Designing a minibinder against SixA

An arginine sits right beside the catalytic histidine of SixA, a bacterial phosphohistidine phosphatase. The surface around it is the target for an 83-residue minibinder. Every structure here, and every verdict on whether a mutation strengthens, weakens or maintains binding, comes from computation rather than measurement.

Target sequence: MQLFLMRHGEAGFNAQSDRDRTLTDVGRLHTVLMSNWLARSVSDFDLVLVSPYLRAQQTWQELSQHFSEPRKWLVADDLVPSGDPANVAALILAYAELYKADKVLVISHMPLLGYLVSELVAGVEPPLFATSGITLIDKHAEQASLMWQHAPHSIS

Starting binder: MSEELRKRVEKVIEKVLELKNSYDGEKLMEEQKKQMSGLDSKEIQEFERELFKLGKSLGIKEEKLPSAISDEDLELIKKNKKK

Modelled complex:
């Protein structure tokens, strides 16, 4: 299974709450850059899990225009910034099994994403994610490896 | 968590409580940047985790807590970090 963990794009602060913050123009542009880059090697996702936060939903809306429709996509309430990494890891694996998903995209937030990488990959300290940044984890049975981590500035 | 890191988390929470009736995301981001200055990547992760834990224990709705660090903030934090 290939697990793509993505942080939402850059978001503004002109909102009534953190949950309602929306992508900036830069956040949209960075998401397009990452999507075009990823589309060179990935044609579609089998499963997409997205945070209920508006900026994550907008990141998915922007990214989805660059890929074929996934077999399944869901809003998952556990993908919030304070989500429990162990519960989220278990949820991702359970959904991947249920839908027989080989390529899974998760769009979420820091700090959850950093801790999620450490939960999935033994001995790895929680990495930082840039906005619109993507980490690929390759998981086979009980083994997982951090394959790469890229951000808008690292893909040129 | 170090006592210094705990005090920094508390400063951001105090700002959230100060702003609760008129959300001012720019002032809140400024306080978060100030308190995260000089932290390494592990300390940044711990700061954000403890911020949400403390906020929840005080009854602050998660949607009122700052949950994102901009790329500019991350670069400033990295530049101020001791090597």
């Amino acid at each position: 299974m290939q697990l793509f963990l993505m942080r939402h794009g850059e978001a503004g602060f002109n909102a009534q709450s953190d949950r309602d913050r929306t992508l900036t123009d830069v956040g949209r542009l960075h998401t397009v850059l990452m999507s075009n880059w990823l589309a060179r090697s990935v044609s579609d996702f089998d499963l997409v899990l997205v945070s209920p936060y508006l900026r994550a939903q907008q990141t998915w809306q922007e990214l989805s225009q660059h890929f074929s429709e996934p077999r399944k996509w869901l809003v998952a309430d556990d993908l919030v910034p304070s989500g429990d990494p162990a519960n989220v890891a278990a949820l991702i694996l359970a959904y991947a099994e249920l839908y027989k998903a080989d390529k899974v995209l998760v769009i979420s937030h820091m700090p959850l994403l950093g801790y999620l990488v450490s939960e999935l990959v033994a001995g790895v300290e929680p990495p930082l994610f840039a906005t619109s940044g993507i980490t690929l984890i390759d998981k086979h049975a009980e083994q997982a490896s951090l394959m790469w981590q890229h951000a808008p500035h690292s893909i040129s | 968590m170090s006592e210094e890191l705990r005090k920094r988390v508390e400063k951001v929470i105090e700002k959230v409580l100060e702003l609760k009736n008129s959300y001012d995301g720019e002032k809140l981001m400024e306080e978060q940047k100030k308190q995260m200055s000089g932290l390494d990547s592990k300390e940044i992760q711990e700061f954000e985790r403890e911020l949400f834990k403390l906020g929840k224990s005080l009854g602050i709705k998660e949607e009122k807590l700052p949950s994102a660090i901009s790329d500019e903030d991350l670069e400033l934090i990295k530049k101020n970090k001791k090597k």

The binder lays its third helix across target P111, Y115 and L128, and the loop that follows reaches target S82, D18 and that arginine, R7. Each step mutates the working design, the best binder so far. Residues belong to the binder unless marked as the target's.

Step 1. What does E46→D + E63→R + I69→V do? All three original residues hydrogen-bond through their backbones: helix residue E46 to target Y115, and loop residues E63 and I69 to target D18 and R7, respectively.

Result: Predicted affinity decreases, and the mutations are dropped. No reliable pose emerges. Side chains can influence how a backbone sits, but none of the three can be singled out.

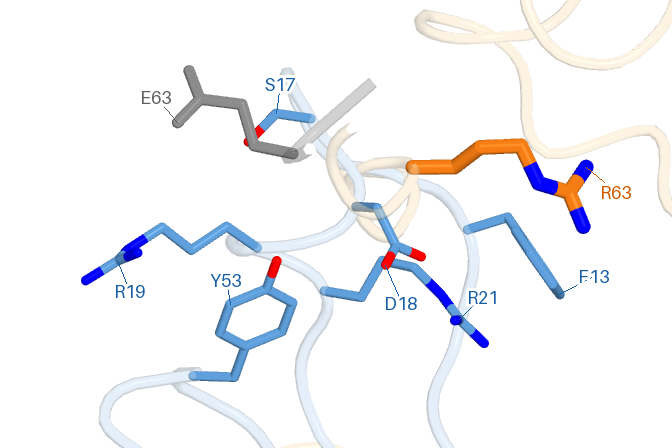
E63→R overlaid on the earlier pose near target S17, D18 and R19, with the old side chain gray, the new one orange and target residues blue. Each close-up shows one of several predicted models, with close polar atoms joined by dashes; the text counts only contacts that most of the models share.

Step 2. How about E62→S + K64→L + K78→E? Loop residue E62 hydrogen-bonds to the backbone and side chain of target S82, K64 has no lasting contact, and K78 in helix 4 grazes target L128.

Result: The variant scores far below the working design and is set aside. Its placement is uncertain, though a short serine may fail to reach target S82.

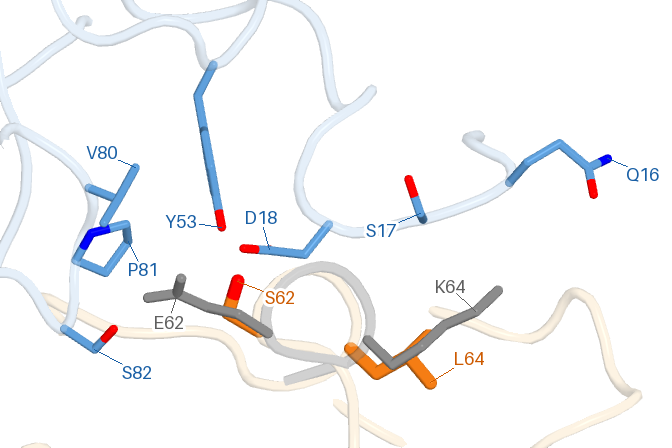
E62→S + K64→L overlaid on the earlier pose near target D18, Y53 and S82.

Step 3. Does E72→Q matter? This helix 4 glutamate makes no consistent contact with SixA, and glutamine keeps its size while removing its charge.

Result: The mutation is predicted to impair binding severely, so E72 stays. There is no dependable pose, and the contacts do not explain the loss.

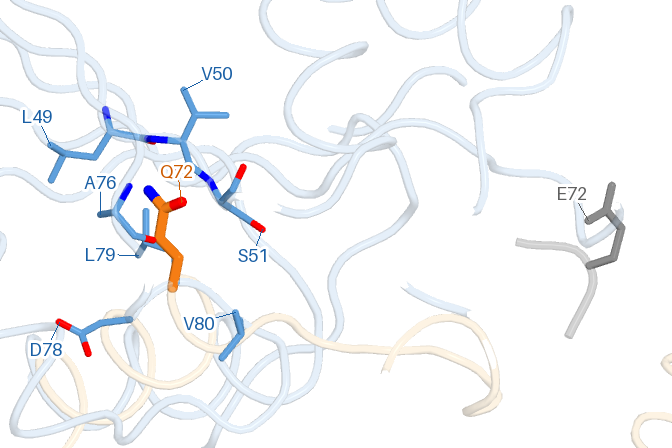
E72→Q overlaid on the earlier pose, with target D78, L79 and V80.

Step 4. What happens with R49→L? The arginine, in helix 3, rests against target Y115.

Result: Predicted affinity is essentially unchanged, and R49 remains. Leucine leans on the same tyrosine, suggesting that this contact relies on the side chain's hydrocarbon portion more than its charge.

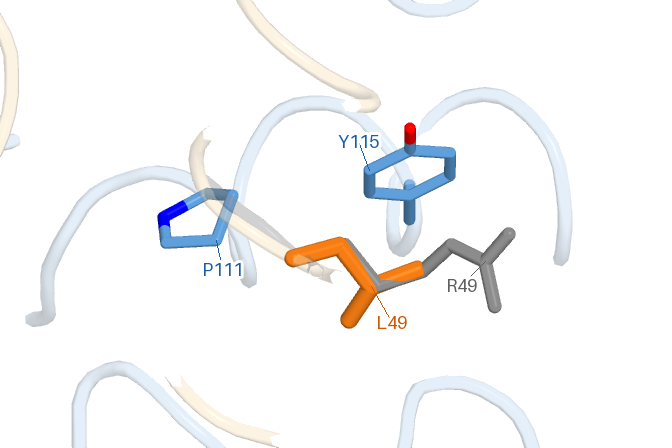
R49→L beside target P111 and Y115.

Step 5. What about E48→D + F52→H, in the same helix? Both original residues touch target P111, and F52 also covers target P81 and S82.

Result: The pair is predicted to be harmless but brings no gain, so it is not adopted. D48 still meets target P111, while H52 keeps only target P81 and S82. E62 now nestles against those two as well, perhaps compensating.

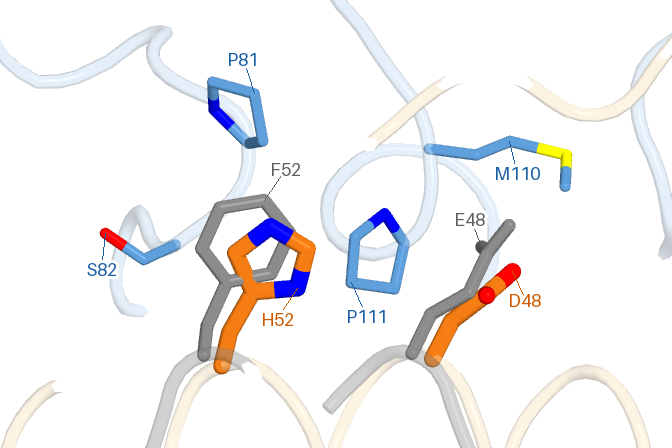
E48→D + F52→H with target P81, S82, M110 and P111.

Step 6. How does the loop take L65→N + I69→D + S70→Y? L65 brushes target D18, the I69 backbone bonds to target R7, and S70 has no regular partner.

Result: The variant underperforms badly in silico and is discarded, with no convincing pose. Trading two hydrophobic residues for polar ones may unsettle the loop, or the tyrosine may crowd it.

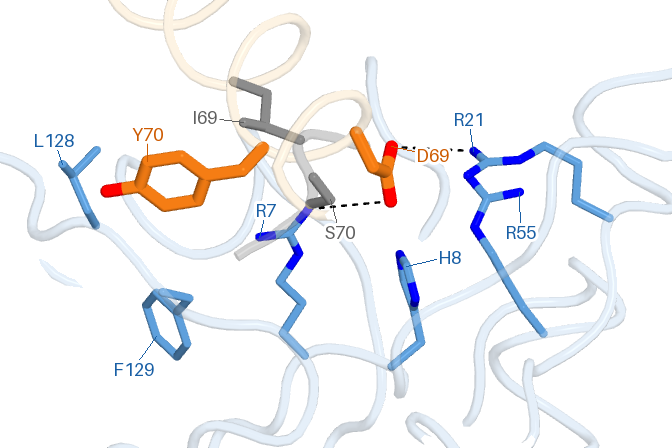
I69→D + S70→Y near target R7, H8, R21 and R55.

Step 7. What comes of Y23→R + E62→N + E63→Y? Y23, in an earlier loop, lies against target Q16 and S17, while the glutamates bond to target S82 and D18.

Result: Predicted affinity decreases sharply, and the starting design stands. The pose is unresolved, so disruption of any of these three contacts could be responsible.

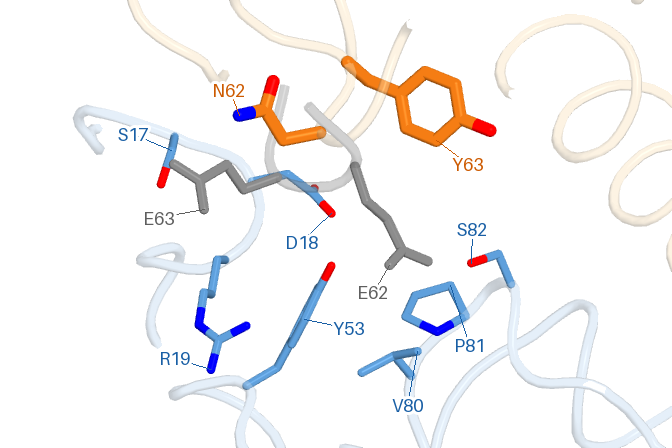
E62→N + E63→Y overlaid on the earlier pose near target D18, Y53 and S82.

Step 8. What does K78→L do? The helix 4 lysine only skims target L128.

Result: The mutation is predicted to improve binding greatly and enters the working design. Leucine also only skims target L128, but contacts shift elsewhere. E26 meets target F13, A68 meets target M110, and S67 gains a hydrogen bond to target R21 while leaving target P81. Q45 loses its backbone bond to target Y115. The benefit may be indirect, with leucine settling helix 4 and the preceding loop.

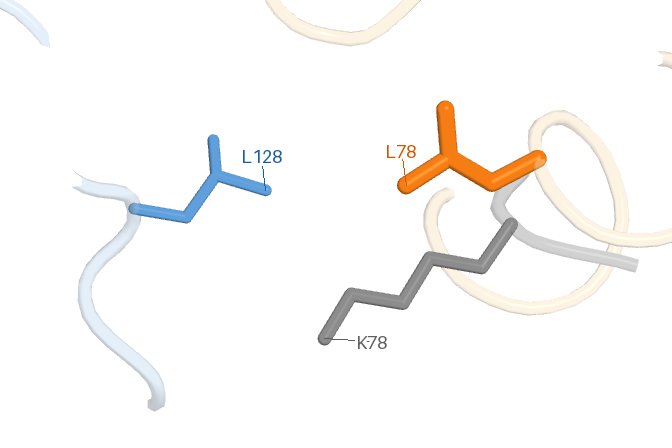
K78→L beside target L128.

Step 9. How does K42→R + I69→P fare? K42 in helix 3 has no stable target contact, and I69 now makes only glancing contact with target R7.

Result: The pair outperforms the working design in silico and is carried forward. The P69 backbone hydrogen-bonds to target R7, and R42 grazes target E125. E62 settles against target S82 and loses a bond to target Y53, while L74 leaves target L128. Proline's rigidity may hold the loop in a useful shape, though its contribution is not isolated.

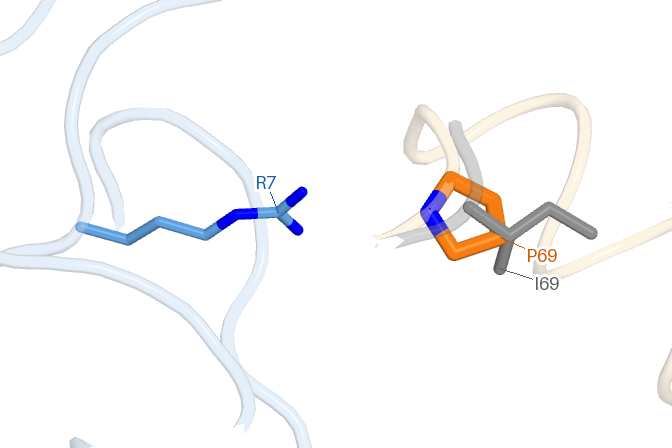
I69→P beside target R7.

Step 10. What follows from Y23→F + Q45→L? Y23 lies along target Q16, S17 and D18. Q45, in helix 3, touches target M110, P111, Y115 and L128 and hydrogen-bonds to the backbone of target P126.

Result: The combination is predicted to be very harmful and is rejected, with no trustworthy pose. Both mutations remove polar groups, and either loss could matter.

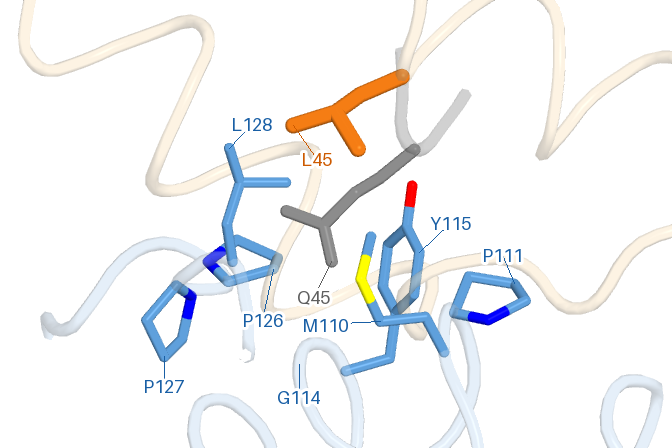
Q45→L overlaid on the earlier pose among target P111, Y115, P126 and L128.

Step 11. And Y23→F alone? This removes only the hydroxyl from the ring lying along target Q16, S17 and D18.

Result: It scores below the working design, so tyrosine stays. Phenylalanine keeps the same neighbors, and Q45 even gains a bond to the backbone of target P127. The contacts leave the drop unexplained, although a hydroxyl plausibly suits this polar stretch.

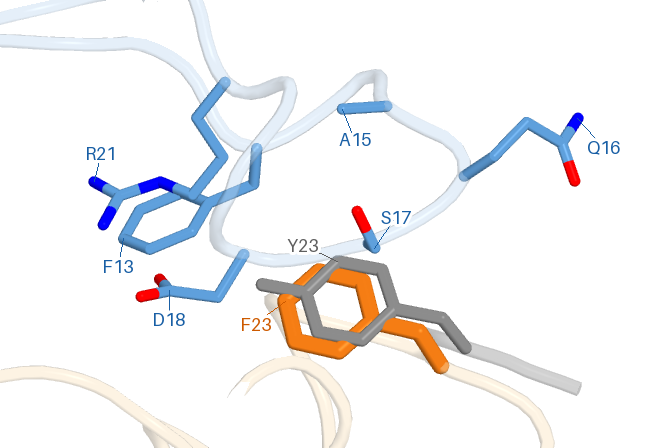
Y23→F beside target Q16, S17 and D18.

Step 12. What does S41→K + Q45→L + E48→M do to helix 3? S41 touches target L128, E48 touches target P111, and Q45 sits between them, bonded to the backbone of target P126.

Result: Predicted affinity increases, and all three join the working design. K41 and M48 keep their predecessors' partners. L45 gives up the hydrogen bond and target M110 but fits against target P111, Y115, P126 and L128. More hydrocarbon probably suits this largely nonpolar patch. Still, the same leucine was part of the loss in step 10, so the credit belongs to the combination.

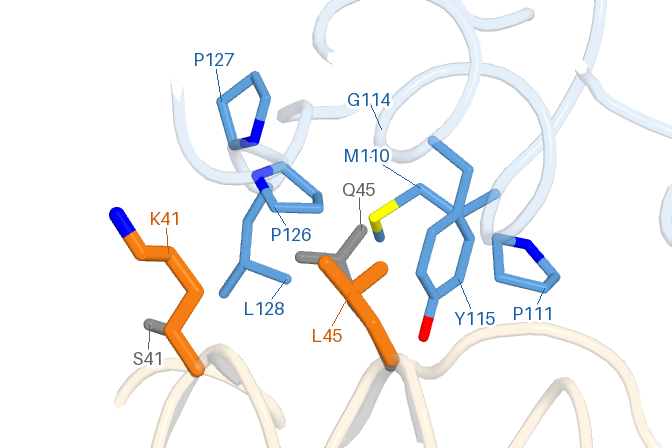
S41→K + Q45→L with target P111, Y115, P126 and L128.

Step 13. What is the effect of E63→F? The glutamate rests on target S17 and pairs backbone to backbone with target D18.

Result: Predicted affinity decreases steeply, and E63 is retained. No clear pose forms. Phenylalanine could in principle make the same backbone bond, so the side chain seems to matter, perhaps because an acid suits the polar surroundings near target R19.

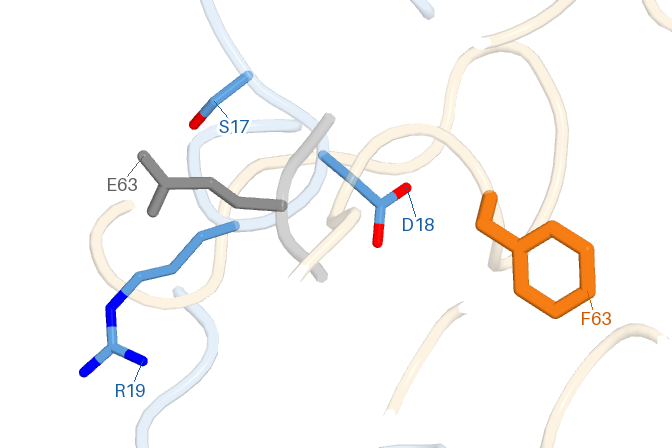
E63→F overlaid on the earlier pose beside target S17, D18 and R19.

Step 14. How about R42→I + L45→S + E63→H? R42 now has no persistent contact, L45 sits among target P111, Y115, P126 and L128, and E63 meets target S17 and D18.

Result: The trio scores far below the working design and is not kept. I42 touches target E125, H63 preserves the glutamate's contacts, and E62 regains its bond to target Y53, but S45 reaches only target Y115. Lost packing at 45 and lost charge at 63 are both plausible causes.

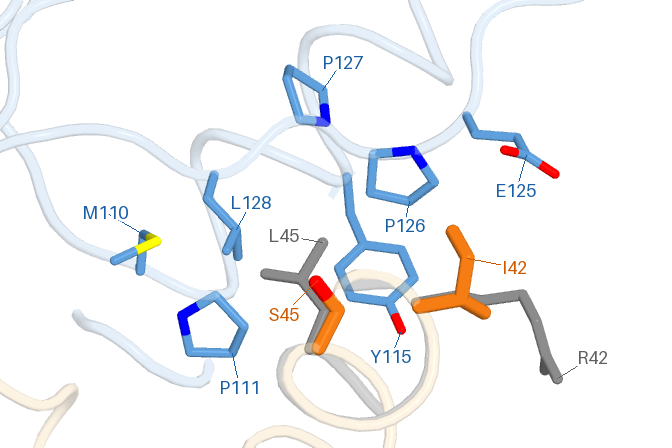
R42→I + L45→S with target Y115, E125, P126 and L128.

Step 15. What happens with L45→A + F52→L + E63→Q? L45 covers the patch around target Y115, F52 spans target P81, S82 and P111, and E63 holds target S17 and D18.

Result: These mutations are predicted to impair binding heavily and are dropped. The binder cannot be placed reliably. Smaller side chains may leave gaps beneath helix 3, and the acid at 63 is again missing.

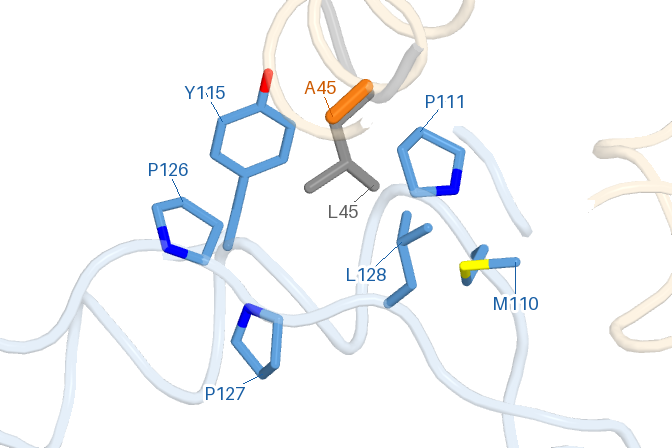
L45→A overlaid on the earlier pose among target P111, Y115, P126 and L128.

Step 16. What does E26→D change? This helix 2 glutamate leans on target F13.

Result: The variant scores about level with the working design, which keeps E26. The shorter aspartate scarcely reaches target F13, suggesting that this contact contributes little.

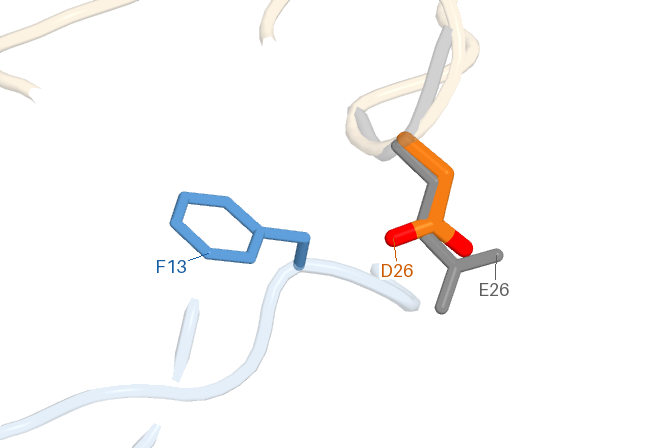
E26→D beside target F13.

Step 17. What about G25→D, next door? The glycine makes only faint contact with target F13.

Result: The mutation is predicted to be very harmful, and glycine stays. D25 finds no steady partner, and S67 loses its hydrogen bonds to target D18 and R55. Adding a charged side chain here may shift how the binder sits, pulling the loop out of position.

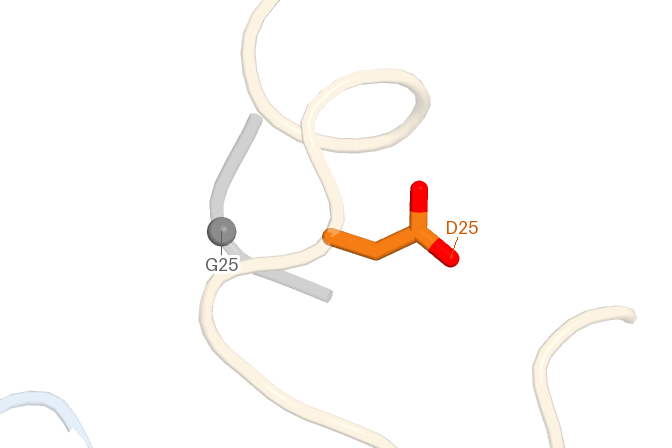
G25→D, with the old binder overlaid on the new pose.

The best design overall comes from step 12. It carries S41→K + K42→R + Q45→L + E48→M + I69→P + K78→L, scores far above the start, and has a confidently predicted interface.

Final binder: MSEELRKRVEKVIEKVLELKNSYDGEKLMEEQKKQMSGLDKREILEFMRELFKLGKSLGIKEEKLPSAPSDEDLELILKNKKK

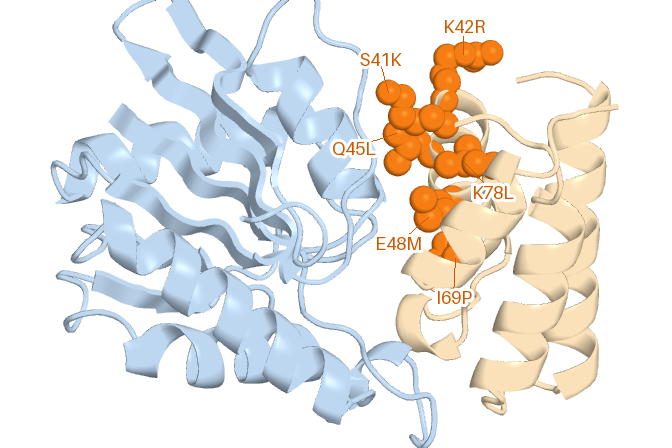
The final complex, with the target pale blue, the binder pale orange and side chains that differ from the start as orange spheres.

So what does SixA want from a binder? Along helix 3, the predictions favor substantial hydrocarbon cover over target P81, P111, Y115, P126 and L128, supplied by F52 and the combination of K41, L45 and M48. Position 49 accepts arginine or leucine, and histidine is tolerated at 52 alongside D48. At the interface edge, leucine is strongly favored over lysine at 78.

On the polar side, the predictions favor a loop that presents hydrogen bonds: E62 to target S82, the E63 backbone to target D18, and little S67 to target D18, R21 and R55. Target R7 meets the backbone of P69, which arrives together with R42, and forms a salt bridge with D71, which also bonds to target T131. Tyrosine is preferred to phenylalanine at 23, while M29 rests on target F13.

The predictions argue against aspartate at 25, glutamine at 72 and replacing E63, since every variant that alters it scores lower. Small residues at 45 also look unfavorable, though they appear only in combinations. Positions 25, 72 and 78 show that a residue with little or no target contact can still move predicted affinity a long way.